User: The target is an addiction module antidote protein of the HigA family, from Gammaproteobacteria: MAKITVHPGGFIKRNYIDELGLTATELAGALEVSESTLSRLVHEKIDLSPALAVKVSKVLGRSAESWMAMQANHTLARCQADLEQWTPTKQVTAEGLVAVKAGKSKARKKAGTKTATA

The starting design is a 92-residue minibinder: SKRDELEVFLEMVYYLALQLLPNLSKKQKKKFYKIFRKEKRKFFRRFFKKGESKEKALLKALDELLKKFLKGEELERIKKEIFEAMKKKEEN

Structure prediction before any mutation:
């Protein structure tokens, strides 16, 4: 099951613009942003910035914090999916920066018997 | 508010349903959204005016929305998957 999050741009489109019959021109004007910026936001092509979140909270309601949390959850879920297979080769420990494991592909090719020493 | 919470809840339903229907054409996605808007209005009426539980109102909305795109066993499976995912999300 894919992680479920909400992009604030799509949320604004479906729950404010569409439901209230607003035009993009009206809303962009109220937010004092370009129509192209608003268009990219509602089509989920850019992230909601903190500055725009403050404006959105004042024009549409909800707290700026809730708008930013919505964006952060969405961005984090996307990054976690993109980086699902990424593993560090080093980690910070009480002993400093230490190797976690010999390269995964090397370990597999060499029968997986070699162990990185920490 | 409760309405504010339910708007986010239904938005999550919308995203999840689209994820579980990955092969919709552009035209079908437009139809999906039109039906979703209609069912969202009905959901709020069922919940706030008729006093139906969120779960009951959700299942009715999912049935009406998804039956336009799915049939039989697949319809029931996807409907159940969405319902269970949303219940699990609320428990966390």
């Amino acid at each position: 099951m894919a992680k479920i999050t909400v992009h604030p741009g799509g949320f604004i489109k479906r729950n404010y613009i569409d439901e209230l019959g607003l035009t993009a021109t009206e809303l962009a004007g109220a937010l004092e942003v370009s129509e192209s910026t608003l268009s990219r936001l509602v089509h989920e092509k850019i992230d909601l910035s903190p500055a725009l979140a403050v404006k959105v909270s004042k024009v549409l309601g909800r707290s700026a914090e809730s708008w930013m949390a919505m964006q952060a959850n969405h961005t984090l879920a996307r990054c976690q999916a993109d980086l699902e297979q990424w593993t560090p080769t080093k980690q910070v420990t009480a002993e400093g920066l230490v190797a976690v494991k010999a390269g995964k592909s090397k370990a597999r090719k060499k029968a997986g018997t070699k162990t990185a020493t920490a | 508010s409760k309405r504010d919470e339910l708007e986010v809840f239904l938005e999550m339903v919308y995203y999840l349903a689209l994820q579980l229907l990955p092969n919709l054409s552009k035209k079908q996605k437009k139809k999906f959204y039109k039906i979703f808007r209609k069912e969202k209005r009905k959901f709020f009426r069922r919940f706030f005016k008729k006093g139906e539980s969120k779960e009951k109102a959700l299942l009715k909305a999912l049935d009406e929305l998804l039956k336009k795109f799915l049939k039989g066993e697949e319809l029931e499976r996807i409907k159940k998957e969405i319902f269970e995912a949303m219940k699990k999300k609320e428990e966390n």

Where do they meet?

Expert: Every structure and outcome here is computed, and none is measured in an experiment. The site spans the target's N-terminal loop from Met1 to Val6, a helical stretch including Phe11, Arg14, Asn15, Asp18 and Glu19, and, further along its chain, Arg62 and Met70. The binder's helix 1 runs from target Arg62 past Phe11 toward that loop, helix 2 faces target Asp18 and Glu19, and helix 4 lies near the target's N-terminus. Each trial is compared with the template, the best design so far, which at first is the starting design.

User: What does D4G+R37Y do?

Expert: It makes a far poorer predicted binder. In the template, binder Asp4 forms a salt bridge and a backbone hydrogen bond with target Arg62, while binder Arg37 pairs with target Glu19 and hydrogen-bonds to the backbone of target Asp18. Both charges are removed, and glycine may also loosen helix 1. The variant cannot be placed reliably on the target, so these reasons are inferences.

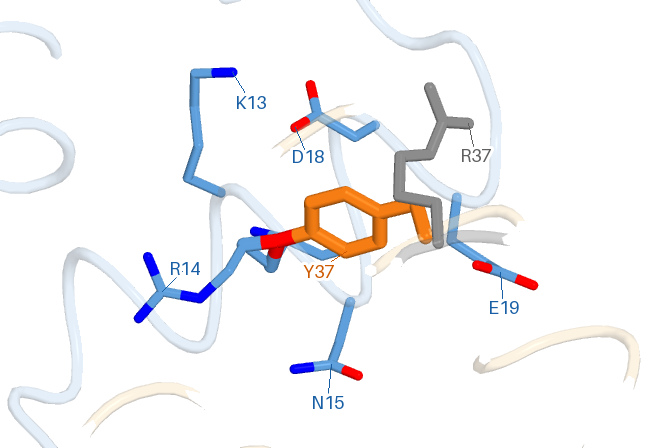
R37Y near target Arg14, Asp18 and Glu19, with the old side chain gray, the new one orange and target residues blue. Here and below, any dashes link polar atoms that lie close in one sampled model; the discussion ignores those that don't recur across predictions.

User: And E11M+A85I?

Expert: The predicted effect is strongly negative, with no dependable placement. Binder Glu11, in helix 1, rests against target Val6 and Phe11, forms a salt bridge with target Arg14 and hydrogen-bonds to target Asn15. Methionine could supply the nonpolar contact but hardly the polar ones. Binder Ala85, in helix 4, only grazes target Met1 and Ile4, though its change may contribute.

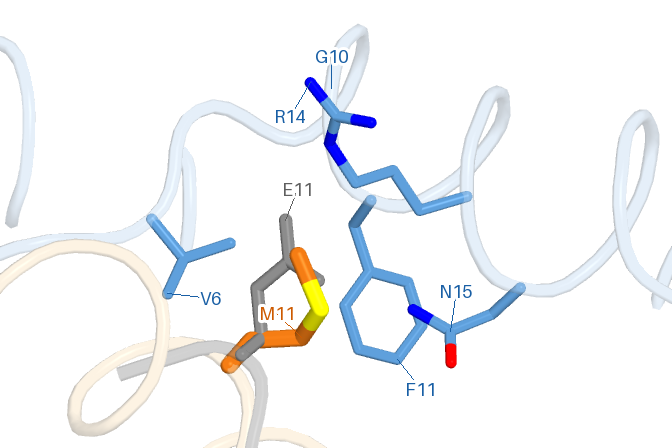
E11M among target Val6, Phe11, Arg14 and Asn15.

User: What about E11Q+M86F?

Expert: The modelled interaction gets much weaker, and the arrangement is again uncertain. Glutamine keeps the shape of binder Glu11 and can hydrogen-bond, which suggests that the charge facing target Arg14 matters. However, binder Met86, at the edge of target Ile4, becomes bulkier at the same time.

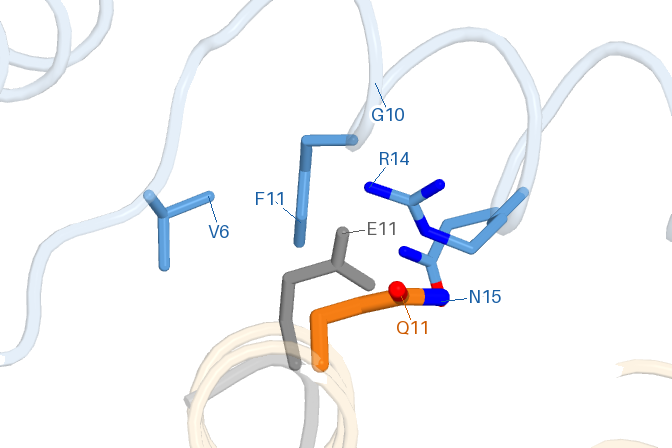
E11Q laid onto the template's pose, beside target Phe11, Arg14 and Asn15.

User: How does Y15N+K89E fare?

Expert: It is a better predicted binder and becomes the template. Binder Tyr15, in helix 1, lies against target Val6 and hydrogen-bonds to target Arg14 and Glu44; the shorter asparagine bonds to the backbone of target Thr5 instead. Binder Lys89 bonds to the backbone of target Ile4, a residue the new glutamate only brushes. A smaller side chain may fit better beside the loop, but neither change is isolated.

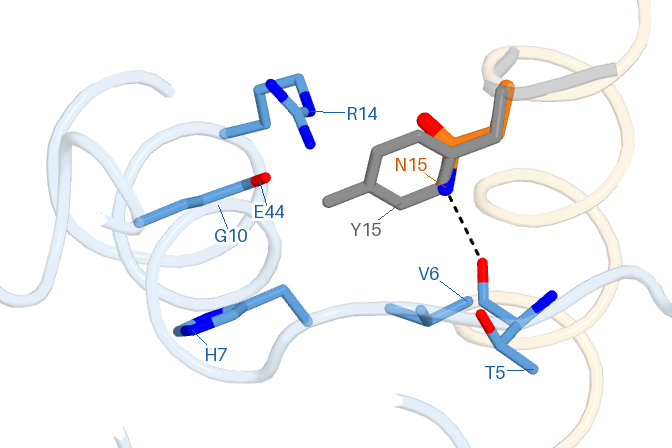
Y15N with target Thr5, Val6, Arg14 and Glu44.

User: What follows from D4N+V8I+K40N?

Expert: The predicted effect is large and negative. In the template, binder Asp4 engages target Arg62, binder Val8 touches target Phe11, and binder Lys40 in helix 2 hydrogen-bonds to target Asn15 and pairs with target Glu19. Asparagine at 40 lacks lysine's reach and charge, but without a trustworthy model of the complex the loss cannot be assigned.

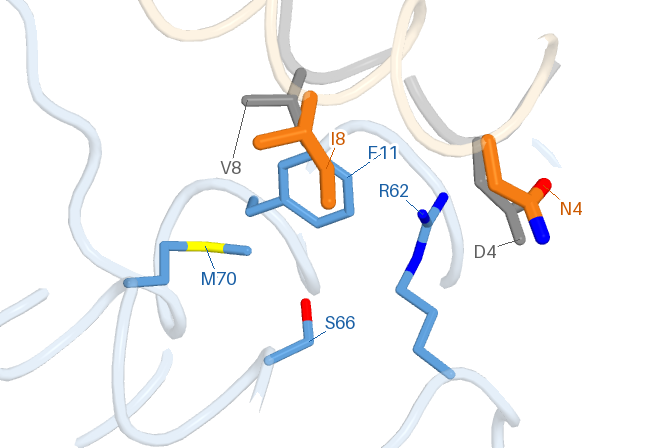
V8I and D4N near target Phe11, Arg62 and Met70.

User: And E7K+L16K+R37I?

Expert: This is a much poorer predicted binder. Binder Lys7 still touches target Phe11 but loses the glutamate's salt bridge to target Arg62, and binder Asp4 also lets go of that arginine, perhaps because the added positive charge disturbs it. Binder Ile37 gives up the links to target Asp18 and Glu19. Binder Lys16 stays against target Ile4, as the leucine does.

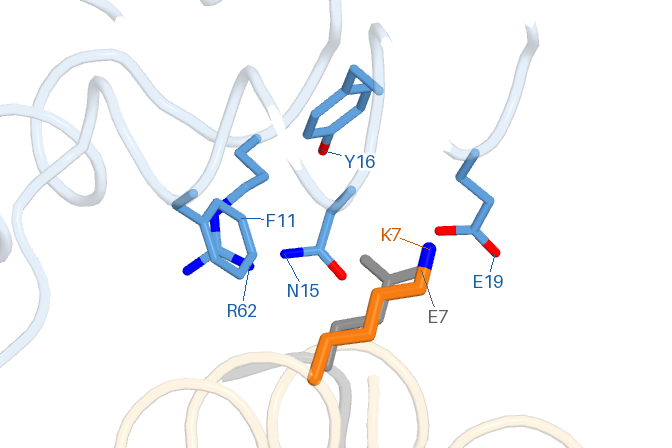
E7K beside target Phe11 and Arg62.

User: What happens with D4E+Y33W?

Expert: The modelled interaction gets far weaker. Binder Glu4 keeps the backbone hydrogen bond with target Arg62 but not the salt bridge. In helix 2, binder Trp33 still lies against target Arg14 but loses tyrosine's contact and hydrogen bond with target Asp18, plausibly for want of the hydroxyl. Binder Val8 and Met12 gain contacts, while binder Glu7 slips off target Phe11 and binder Tyr14 off target Arg14.

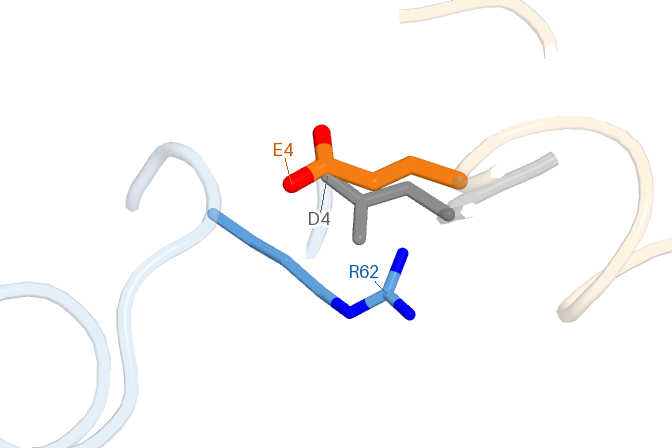
D4E next to target Arg62.

User: How about D4T+K40H+E89L?

Expert: The predicted effect is strongly negative, and no bound arrangement is reliable. Histidine is shorter than binder Lys40 and mostly neutral, so it probably cannot maintain the pairing with target Glu19. Threonine, a poor helix former, replaces the binder aspartate facing target Arg62 and could also contribute. Binder Glu89 has little contact to lose.

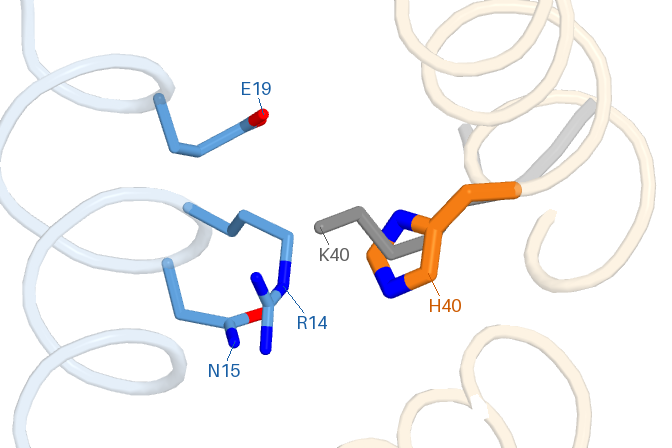
K40H near target Arg14, Asn15 and Glu19.

User: What does Y14W+K40S+E89I give?

Expert: A far poorer predicted binder, whose position on the target is unresolved. Serine is probably too short to link target Asn15 and Glu19 as binder Lys40 does. Tryptophan also enlarges the ring at binder position 14, which lies against target Arg14, and the peripheral binder Glu89 turns nonpolar, so the causes stay entangled.

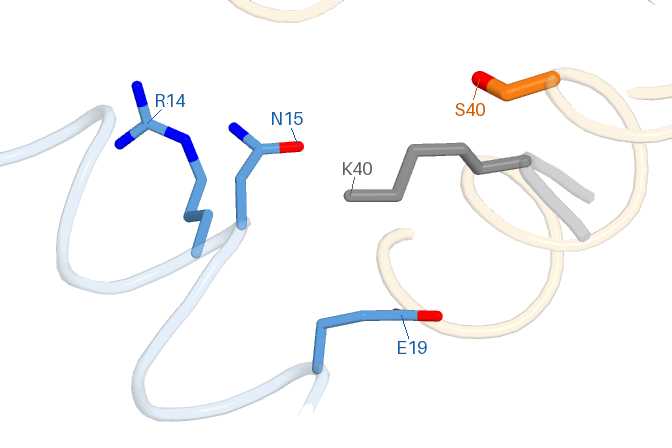
K40S with target Arg14, Asn15 and Glu19.

User: And V8I+R41Y?

Expert: The modelled interaction becomes much weaker. Binder Ile8 keeps valine's contact with target Phe11 and adds target Met70. In helix 2, binder Arg41 has a salt bridge to target Glu19, whereas tyrosine finds no lasting partner. The lost charge pair may outweigh the added contact, or isoleucine may crowd its surroundings.

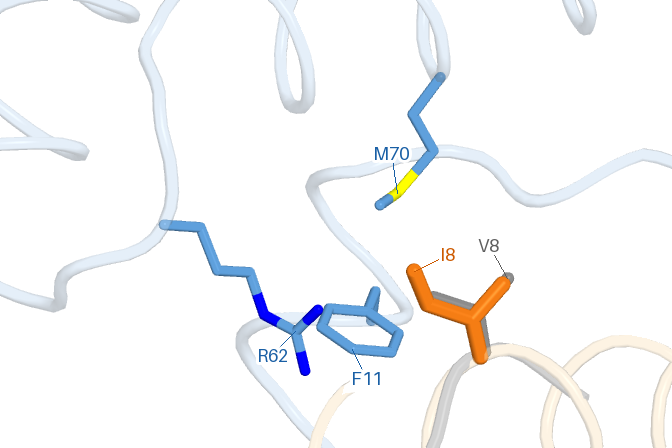
V8I among target Phe11, Arg62 and Met70.

User: What about N15L+Q19R?

Expert: The predicted effect is positive, and both changes enter the template. Binder Leu15 trades the hydrogen bond to target Thr5 for nonpolar contact with target Val6. Binder Gln19 has no consistent partner, but arginine reaches the backbone of target Ala2 and lies along target Ile4. Both changes seem suited to a loop offering hydrophobic side chains and exposed backbone, though their shares are unknown.

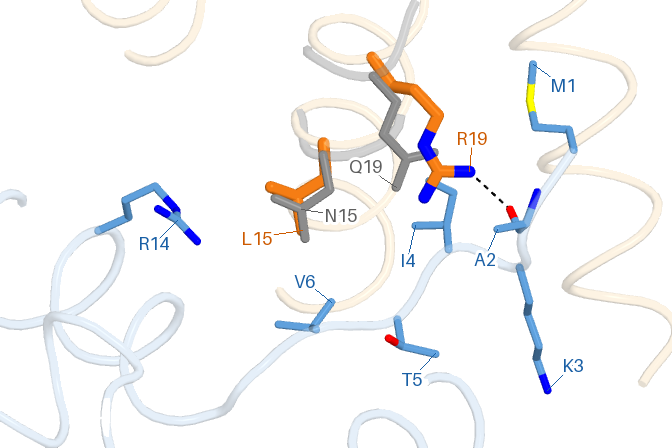
N15L and Q19R beside target Ala2, Ile4, Thr5 and Val6.

User: How does Y14H+E89L compare?

Expert: It is a poorer predicted binder. Binder Tyr14 rests against target Arg14, which histidine hardly reaches, and binder position 89 loses a faint contact with target Lys3. Tyrosine's ring is a good partner for arginine's flat, charged end, so the change at 14 is the likelier cause.

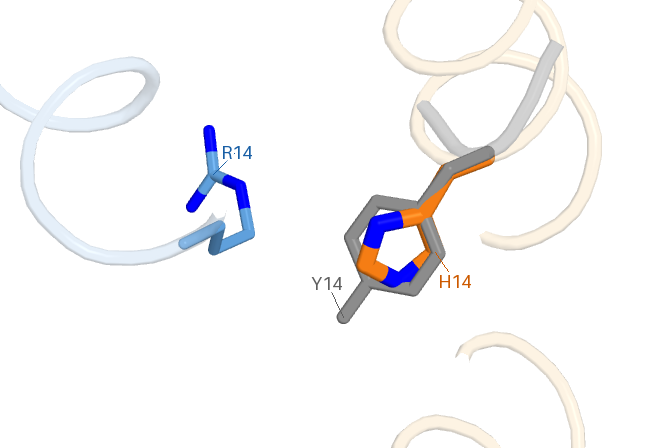
Y14H next to target Arg14.

User: And D4W+Y14Q+L16I?

Expert: The modelled interaction gets far weaker. Binder Trp4 loses the salt bridge but spreads over target Phe11, Arg62, Ser66, Trp67 and Met70. Meanwhile binder Gln14 only skims target Arg14, binder Ile16 keeps target Ile4 but loses Met1, and binder Tyr33 and Arg37 lose their hydrogen bonds to target Asp18. Broader contact in one place apparently fails to repay the losses elsewhere.

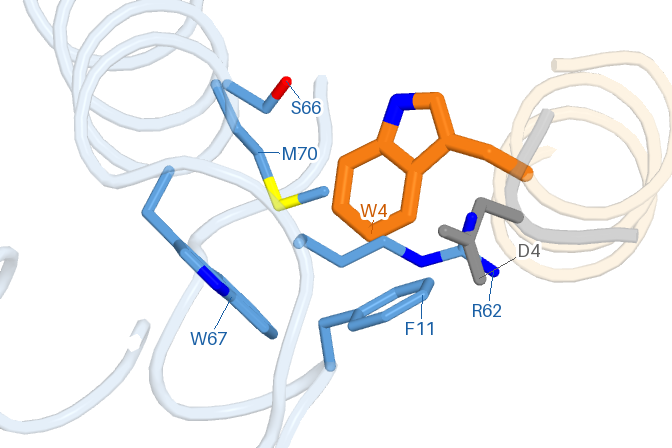
D4W among target Phe11, Arg62, Ser66, Trp67 and Met70.

User: What comes of D4N+A17G+F47V?

Expert: This is a better predicted binder, and all three changes carry forward. Binder Asn4 stays against target Arg62 and keeps the backbone hydrogen bond, so aspartate's salt bridge appears dispensable here. Binder positions 17, in helix 1, and 47, in helix 2, have no regular target contact before or after. The contacts do not explain the gain.

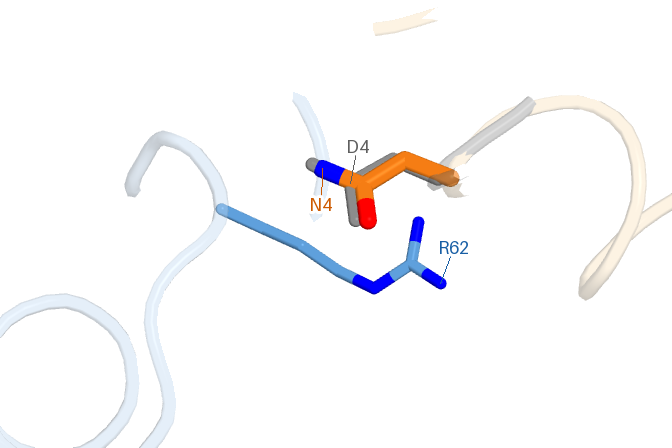
D4N beside target Arg62.

User: What does M12F+L15D do?

Expert: Its predicted effect is strongly negative. Binder Phe12 extends methionine's contact with target Ile4 to Thr5 and Val6. But binder Asp15 loses leucine's hold on target Val6, merely brushing the loop, and binder Arg19 comes away from target Ile4. A charge probably suits this nonpolar patch badly, and the larger ring may also displace the loop.

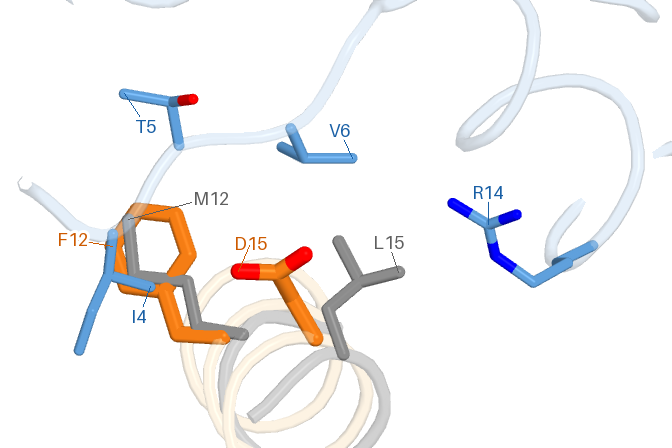
M12F and L15D near target Ile4, Thr5, Val6 and Arg14.

User: And L15E+K40E?

Expert: The modelled interaction is much weaker. Binder Glu15 gains a salt bridge with target Arg14, but leaves target Val6 and sits near the like-charged target Glu44. Binder Glu40 loses lysine's bonds to target Asn15 and Glu19. Nearby contacts also rearrange, bringing binder Arg37 close to target Arg14. The new charge pair seems too little to offset these losses and repulsions.

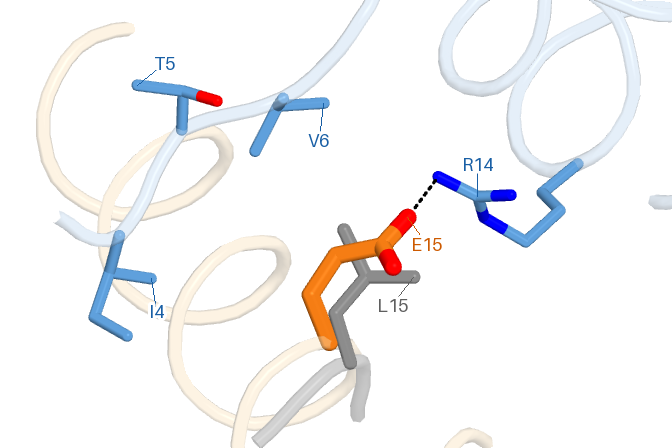
L15E with target Ile4, Thr5, Val6 and Arg14.

User: How about E7F+R37E+A85M?

Expert: It yields a far poorer predicted binder that cannot be positioned with confidence. Phenylalanine cannot reproduce the salt bridge from binder Glu7 to target Arg62. Reversing binder Arg37 puts an acid where the template meets target Asp18 and Glu19, so repulsion is likely. Binder Ala85 scarcely meets target Met1, and methionine's effect there is unclear.

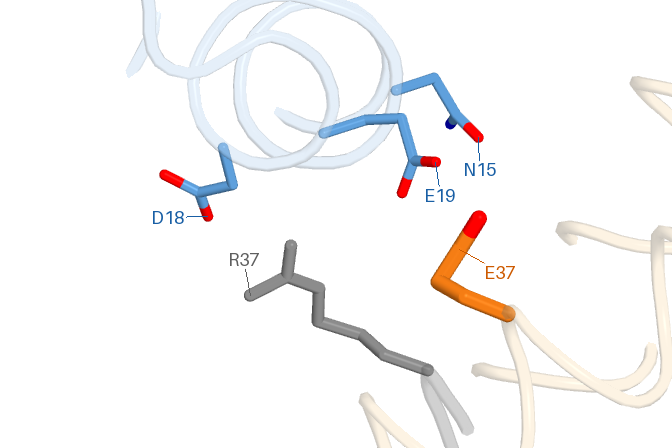
R37E near target Asn15, Asp18 and Glu19.

User: What happens with N4Q+E81Q?

Expert: The predicted effect is about neutral, and the template stays. Binder Gln4 keeps asparagine's contact and backbone hydrogen bond with target Arg62, suggesting that either amide serves. In helix 4, binder Gln81 settles against target Met1, which glutamate only grazes, without evident benefit.

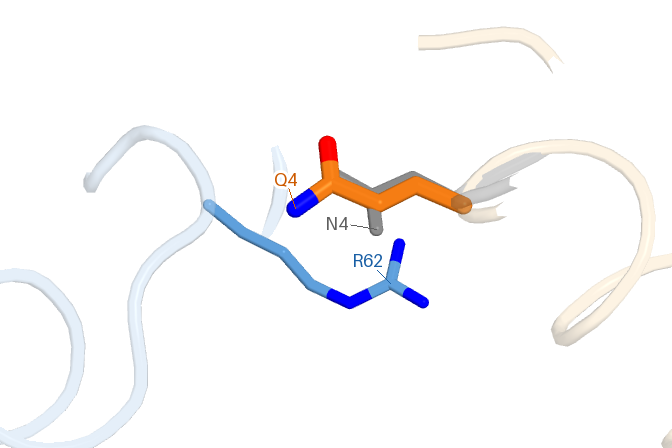
N4Q next to target Arg62.

User: And R19K+K40R?

Expert: The modelled interaction is essentially unchanged, so neither change is kept. Binder Lys19 loses arginine's hydrogen bond to target Ala2 and most of its contact with the loop. Binder Arg40 retains the links to target Asn15 and Glu19 and adds a hydrogen bond to the backbone of target Arg14. A loss and a gain may cancel, or both may be small.

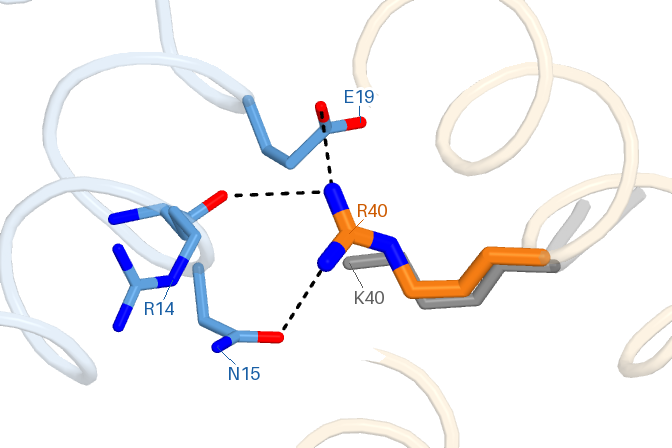
K40R beside target Arg14, Asn15 and Glu19.

User: Which design ranks best overall?

Expert: The template carrying D4N+Y15L+A17G+Q19R+F47V+K89E relative to the start. It is a far better predicted binder than the starting design, with a confidently modelled interface.

Its sequence is: SKRNELEVFLEMVYLLGLRLLPNLSKKQKKKFYKIFRKEKRKFFRRVFKKGESKEKALLKALDELLKKFLKGEELERIKKEIFEAMKKEEEN

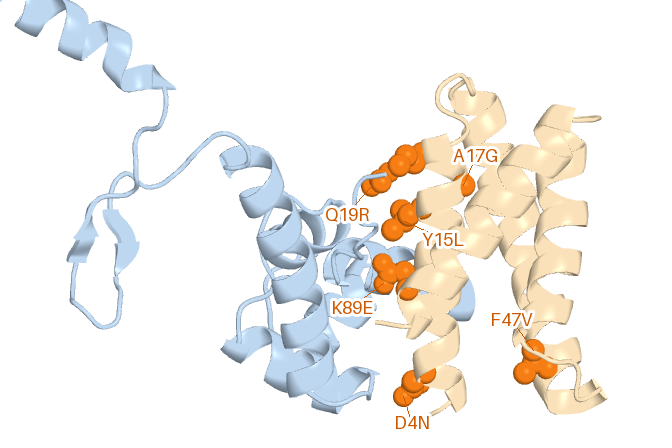
The whole final complex, with the target pale blue, the binder pale orange and side chains that differ from the start as orange spheres.

User: What does this target want from a binder?

Expert: Since changes always come in groups, the preferences at single positions are inferred. Along the target's N-terminal loop, the predictions favor nonpolar side chains: binder Met12 and Leu16 against target Ile4, and binder Leu15 against target Val6, with binder Arg19 reaching the loop's backbone.

In the middle, they favor binder Val8 against target Phe11, acidic binder Glu7 and Glu11 opposite target Arg62 and Arg14 respectively, and the rings of binder Tyr14 and Tyr33 against target Arg14, with the latter tyrosine also bonding to target Asp18. Facing target Asp18 and Glu19, they favor long, positive side chains on helix 2: arginine at 37, lysine or arginine at 40, and probably arginine at 41. A neutral amide suffices at binder position 4.

Predicted binding suffers in variants that put an acid at binder position 15, remove the acids at 7 or 11, replace the tyrosines at 14 or 33, or strip positive charge from that face of helix 2. Extra bulk at binder positions 4, 8 or 12 can add contacts, but brings no predicted gain in combinations that sacrifice existing ones.